# A minibinder helix on a bacterial anti-sigma factor antagonist

The surface covered by this binder was a largely helical patch on a bacterial anti-sigma factor antagonist. It combined a hydrophobic, leucine-rich stretch with positively charged side chains, serines and neighbouring loops. The 85-residue minibinder met it with its first helix.

Target sequence: MFTKEMKDDVTIIKINQDRLDAVVAPDLKTELLLSVDNGVTNVLIDLSAVNYADSSGLGALLFGLRQLKNLGGQLKLLGANNRVMSLIKIARLEKHLPNFEEKETALKSFHADV

Starting binder sequence: SVDDDFEIDFQEKLFDIDGAINQIGDLKPQLKDAINNGGASPSEIISIIIKIILLPIEIVILLIQIPLVIKKYKREKREEKLRNQ

Co-folded model of the target and the binder:
Amino acid sequence: MFTKEMKDDVTIIKINQDRLDAVVAPDLKTELLLSVDNGVTNVLIDLSAVNYADSSGLGALLFGLRQLKNLGGQLKLLGANNRVMSLIKIARLEKHLPNFEEKETALKSFHADV
Amino acid sequence: SVDDDFEIDFQEKLFDIDGAINQIGDLKPQLKDAINNGGASPSEIISIIIKIILLPIEIVILLIQIPLVIKKYKREKREEKLRNQ
């Protein structure tokens, strides 16, 4: 369901599912909570395999964003398509969930704001 | 900012509520399929029953949390205002 790796002090969680929905959202919340409990503060969610997201999926992304912000950390998106970004824009959350097209650009962004 | 934190908190609750409502909407076709096909295992039926019980409870919990998020926002705005005096 998920692939995890760490690079440049960023934990990358790739969602290997076509849909970020109610089936995936509880498991994503669990994965994010476990990462936070292990001291992870910078998370990049790789959505490049995801073609569709719904309210439950967006709720899980916001859950992770809230958990990380509480610890002074950051959550960012990689490869979210126009469908997913349209939902984020309609909810006016674009500034809170920045989306990157390239992995290296996203990884560098975690250290540029310090 | 206090406003950004409220926006994230509030939208999280709204998305969770909408997601739970959508899951309830999916239970009717799941139950019909389990009944009409005649092959549903006891564990599949139990899973549907658990969702019928837990999803409304989740929605009630989320609805209670909205006033708490609003109270937190009002408190934090008040504290922000006092710091700026």

All structures and binding effects described here were computed, and none was measured. A script chose the mutations and made each variant from the parent sequence, meaning the best design up to that point.

In the starting model, the binder's D4, D5, E7, D9, E12 and D16 formed salt bridges with the target's K95, K69, R66 and K29. Among them, binder I8 and F15 supplied hydrophobic packing. Further along the helix, binder D18 and Q23 reached target S55 and A22, respectively.

## Acidic residues facing the target's lysines

The first variant combined E7N and D16L, and it ranked about level with the parent sequence. Binder E7 had formed a salt bridge with target K95 and a hydrogen bond with H96, whereas the asparagine only grazed target A91, R92 and L93. Binder position 16 exchanged its salt bridge with target K29 for packing against G59. Either those charge pairs mattered little or the changes offset each other. Neither mutation was kept.

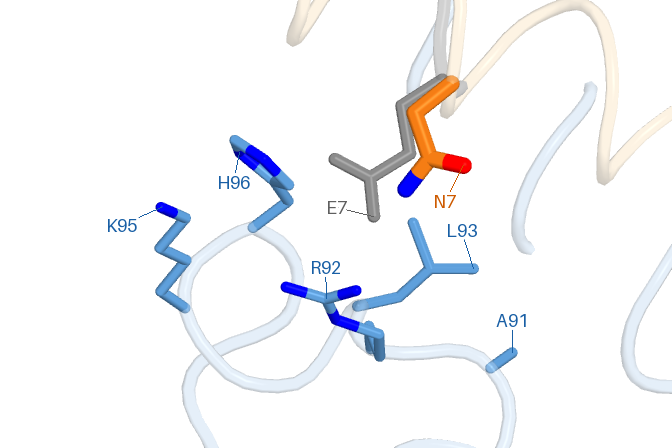
E7N near target A91, R92, L93, K95 and H96, with the old side chain in gray, the new one in orange and target residues in blue. In every panel, a dashed line is a polar contact in that particular model; the text goes by what most predictions agree on, which may be fewer bonds.

## The leucine patch and the adjacent serine

F15Y was predicted to weaken binding greatly. The binder's phenylalanine had rested against target S55, L58, L62, A91 and L93, and the tyrosine lost L62 and L93. Its added hydroxyl probably suited this greasy surface poorly, since burying a polar group without a partner is costly. The parent sequence retained F15.

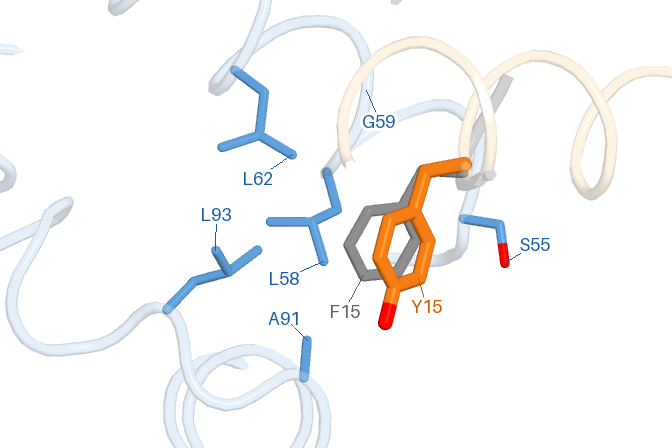
F15Y among target S55, L58, L62, A91 and L93.

F15A, at the same position, left the ranking essentially unchanged. The alanine reached only target L58, while binder E7 gained packing against target L93. The contacts did not fully explain why losing the ring cost so little. The result did suggest that tyrosine had suffered more from what it added than from the packing it gave up. F15 again stayed.

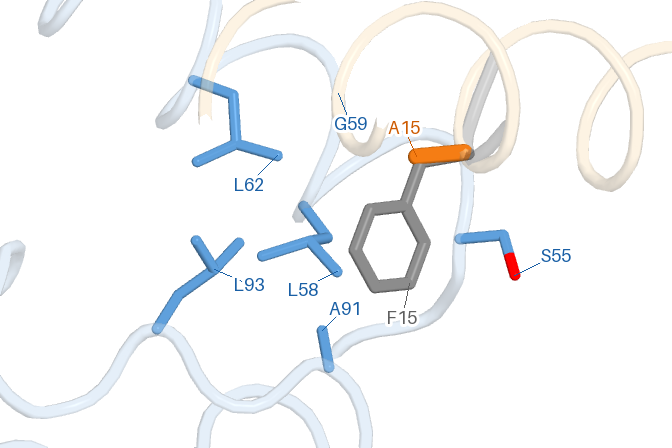
F15A among target S55, L58, L62, A91 and L93.

With D18Y, the design ranked far worse. Binder D18 had lain against target S55 and hydrogen-bonded to it, but the tyrosine variant could not be placed reliably on the target. A bulky ring may have been hard to fit at this small polar contact, and the mutation was discarded.

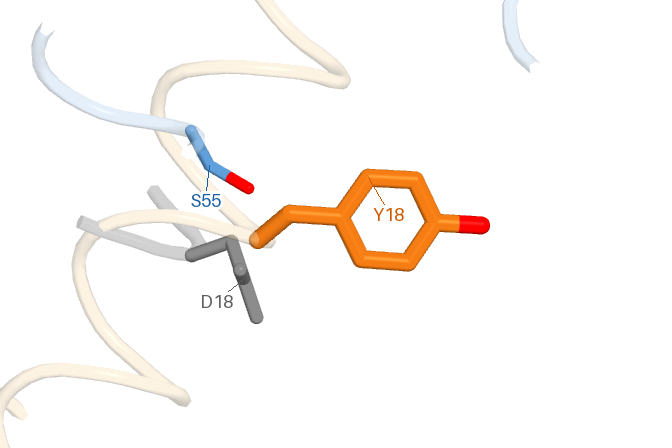
D18Y beside target S55.

## Around the target's R66

D9E was predicted to strengthen binding. The binder's aspartate had both packed against target R66 and formed a salt bridge with it, and the glutamate kept only the packing. The contacts therefore did not explain the gain, although an extra methylene may have let the acid sit more comfortably, and glutamate generally favors helices more than aspartate does. D9E became part of the parent sequence.

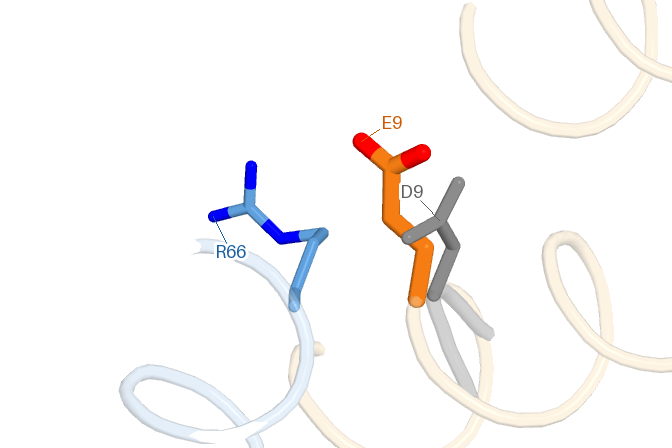
D9E beside target R66.

The next variant, E12Q, was inferior by the score. Packing against target F63 and L62 survived, but the salt bridge with target R66 became a hydrogen bond. Elsewhere, binder E9 gained a salt bridge with that arginine, and the positive binder K72 came close to it. Because glutamine has nearly the shape of glutamate, the lost charge was the likely cause. E12 was retained.

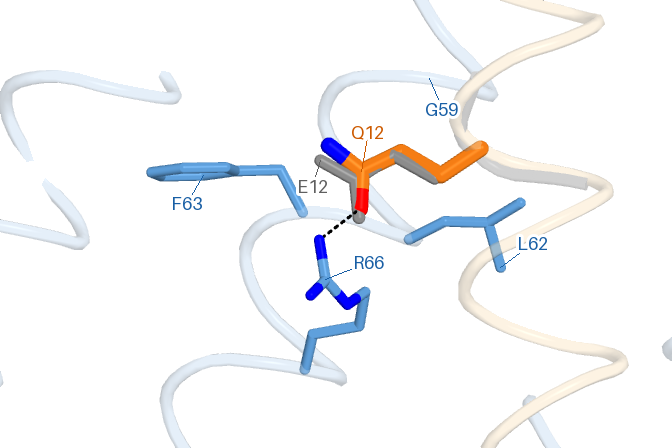
E12Q with target G59, L62, F63 and R66.

E9W ranked far worse than the parent sequence. The tryptophan still lay against target R66, but binder I8 lost its own contact with that residue. The large neutral ring may have disturbed the neighbouring packing while also removing a negative charge near the arginine. Position 9 remained glutamate.

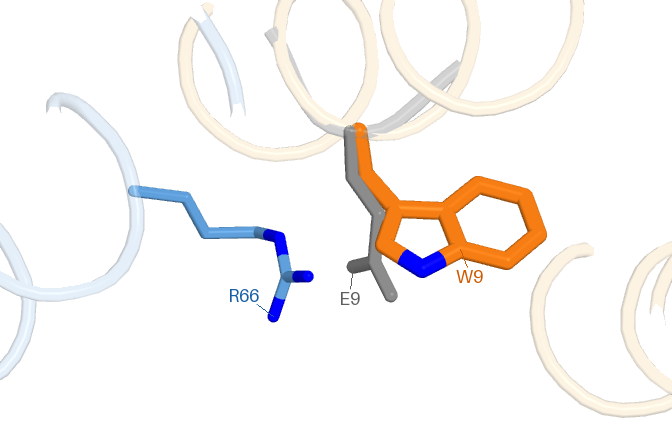
E9W beside target R66.

## Toward the target's K29 and A22

Together, D16A and Q23A were predicted to weaken binding. Binder position 16 lost its salt bridge with target K29 and made no lasting contact in its place, while position 23 went from packing against target A22 to merely brushing it. The cost could not be assigned to either mutation, especially as the earlier variant containing D16L had lost the same bridge without a net penalty. Both alanines were dropped.

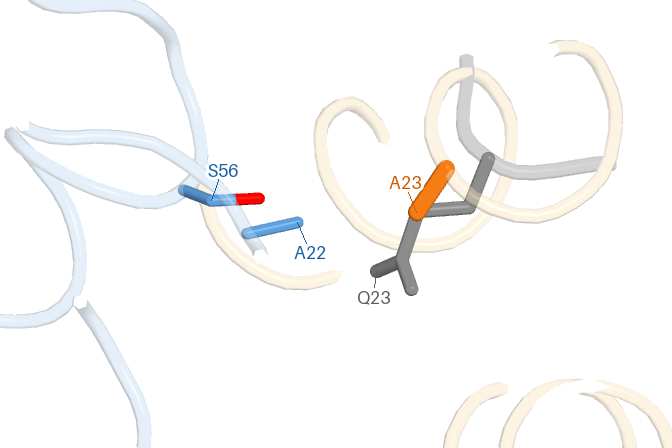
Q23A near target A22 and S56.

G19Y proved far inferior by the score. The binder's glycine had only skimmed target S55 and S56, and the tyrosine packed against A22 and S56. Contacts also shifted along the helix: binder E7 gained a salt bridge with target K95, binder I8 and Q11 reached target L62, and binder K13 no longer sat near the like charge of target R66. However, binder I8 lost target R66, and binder D16 lost its bridge with target K29. The ring probably pushed the helix into a less favorable position despite the new contacts, and G19 stayed.

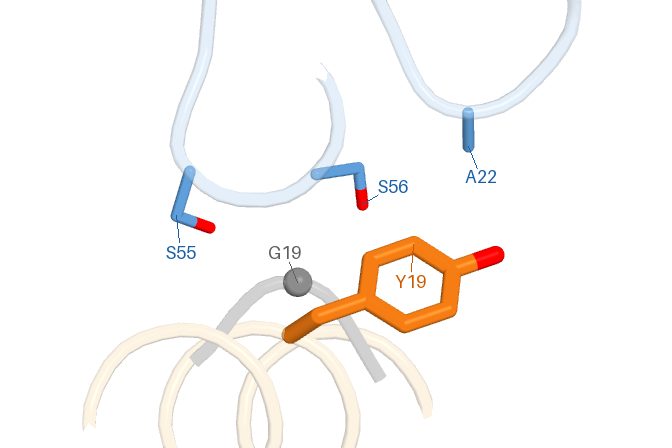
G19Y with target A22, S55 and S56.

## Between the target's L65 and H96

For I8M, the prediction was a large weakening of binding. Like the isoleucine, the methionine contacted target L65, R66, K69 and H96. Binder E9 even gained a salt bridge with target R66, binder F15 reached target G59, and binder K13 no longer lay close to R66. These contacts did not account for the loss. Perhaps the compact, branched isoleucine fitted better than a longer, flexible chain. The mutation was not kept.

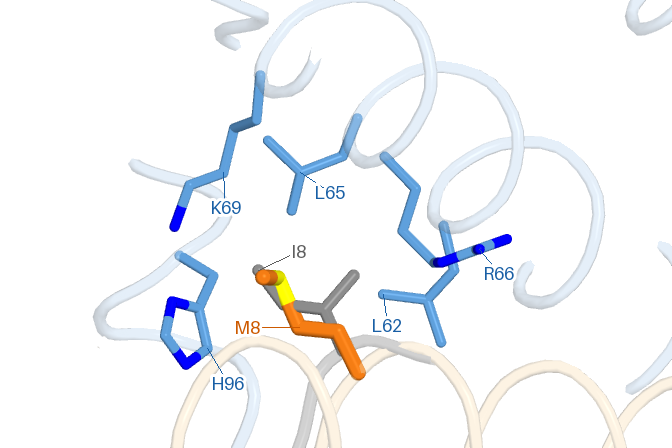
I8M among target L62, L65, R66, K69 and H96.

## Along the helix from the target's S55 to F63

The pair D18S and N22L ranked worse. The binder's new serine preserved the hydrogen bond with target S55 but lost the packing against it, and binder position 22 hardly reached S55 either before or after. Shortening and neutralizing position 18 was a plausible cause, though N22L could have contributed. The parent sequence took neither mutation.

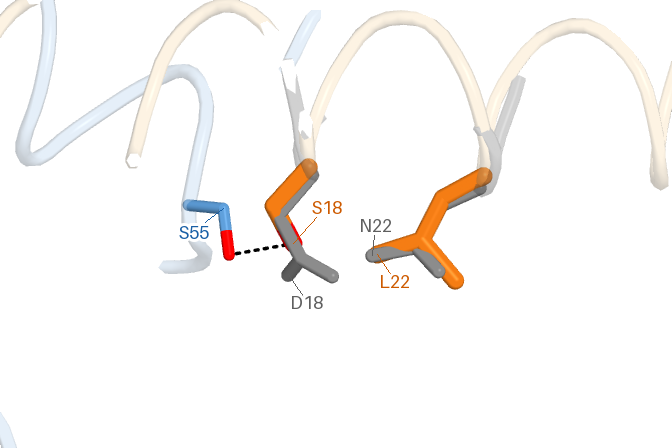
D18S and N22L beside target S55.

E12Y was predicted to weaken binding sharply. Binder E12 had packed against target L62 and F63 while pairing its charge with R66, and the tyrosine variant had no dependable binding pose. As with E12Q, the loss of charge probably hurt, here perhaps compounded by bulk. The glutamate remained.

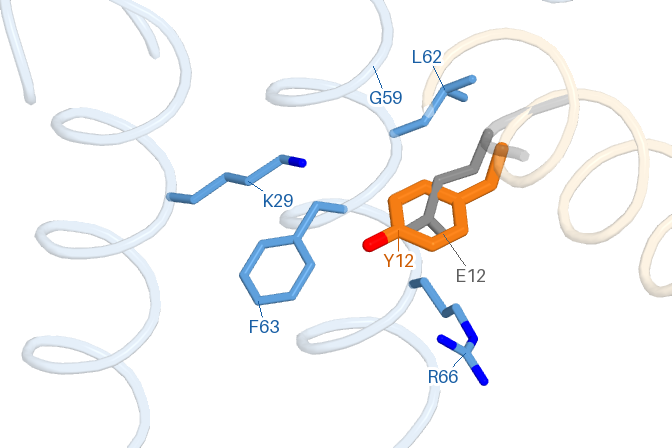
E12Y with target K29, G59, L62, F63 and R66.

## The two ends of the interface

Q23W came out far inferior by the score. Binder Q23 had rested on target A22, but the tryptophan found no stable contact, and binder I8 lost its packing against target R66. The indole may have been unable to settle against this loop, with effects reaching along the helix. It was not adopted.

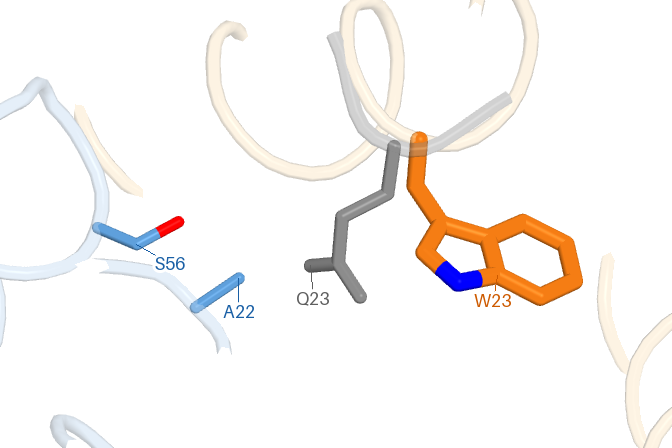
Q23W near target A22 and S56.

The I8W variant ranked far below the parent sequence. Where the binder's isoleucine had nestled among target L65, R66, K69 and H96, there was now no trustworthy pose to inspect. Read alongside I8M, this suggested a site selective for shape as well as hydrophobicity. I8 was retained.

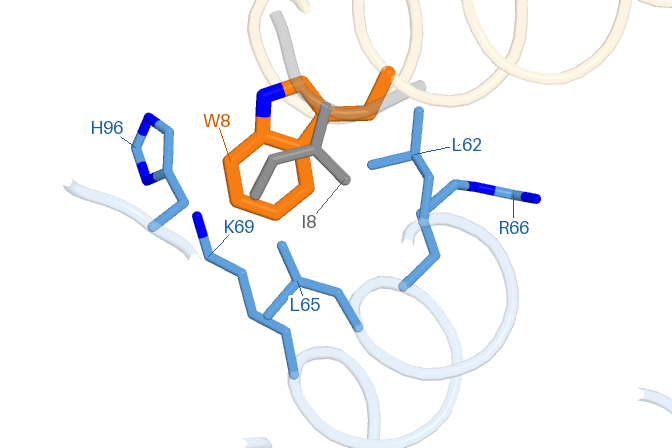
I8W among target L62, L65, R66, K69 and H96.

Combining D4H with I8N was predicted to weaken binding severely. Binder D4 had formed a salt bridge with target K95 and packed against H96, which binder I8 also touched. The variant's placement was too uncertain to assign contacts. Losing the acid, making position 8 polar, or both could have been responsible, and neither mutation was carried forward.

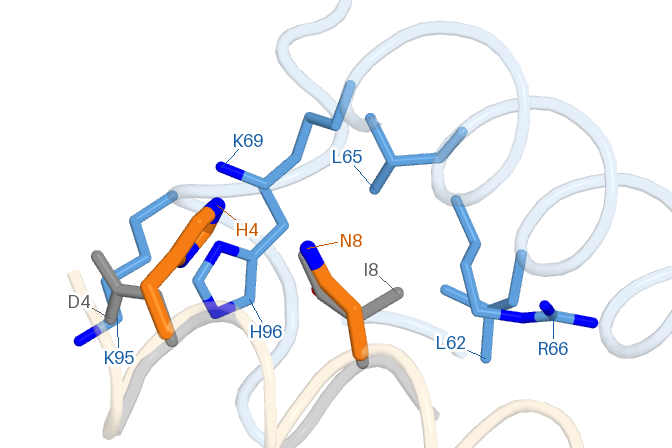
D4H and I8N, with the variant laid onto the earlier design's pose, near target L65, R66, K69, K95 and H96.

D18E with Q23Y was superior by the score. Binder E18 kept both the hydrogen bond and the packing with target S55, and binder Y23 lay against target A22 as the glutamine had. With the partners unchanged, the contacts offered no clear explanation. Glutamate's longer reach or tyrosine's flat ring may have improved the fit, but neither was tested alone. Both mutations entered the parent sequence.

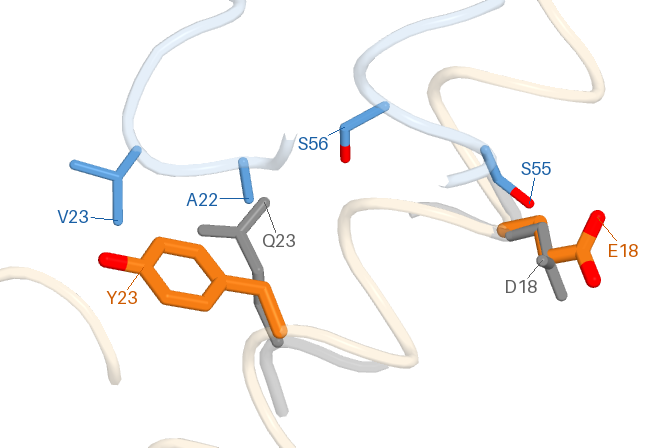
D18E and Q23Y with target A22, V23, S55 and S56.

## The whole interface

The best design carried D9E, D18E and Q23Y. It ranked far better than the starting design, and its interface was modelled with confidence.

Final binder sequence: SVDDDFEIEFQEKLFDIEGAINYIGDLKPQLKDAINNGGASPSEIISIIIKIILLPIEIVILLIQIPLVIKKYKREKREEKLRNQ

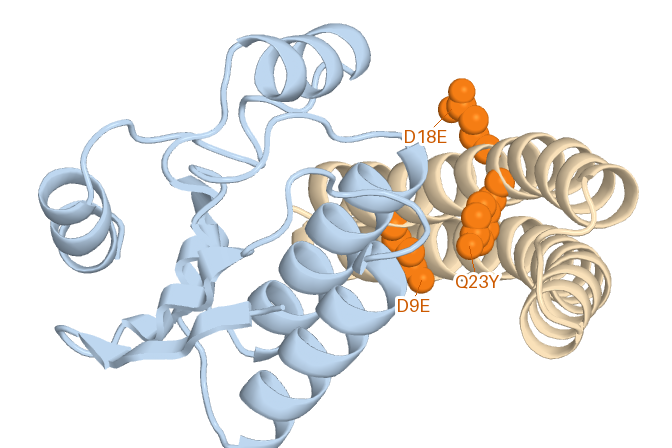
The final complex, with the target in pale blue, the binder in pale orange and the side chains that differ from the start as orange spheres.

The predictions favored an acidic helix with closely fitted packing. Binder positions 8 and 12 appeared to carry the interface: a compact, branched isoleucine among target L65, R66, K69 and H96, and a glutamate that lay across target L62 and F63 while pairing with R66. Glutamate was also preferred at binder position 9. Glutamate at 18 and tyrosine at 23, facing target S55 and A22, were favored as a pair. Binder D4, D5 and D16 kept their salt bridges with target lysines, although their individual worth was never isolated.

Binder position 15 accepted phenylalanine or alanine, and position 19 did better as glycine than as tyrosine. The predictions argued against tyrosine at 12, 15 or 18, tryptophan at 8, 9 or 23, methionine at 8, and loss of the charge at 12. On this surface they favored side chains of suitable shape and charge, and extra bulk or new contacts alone did not assure a better design.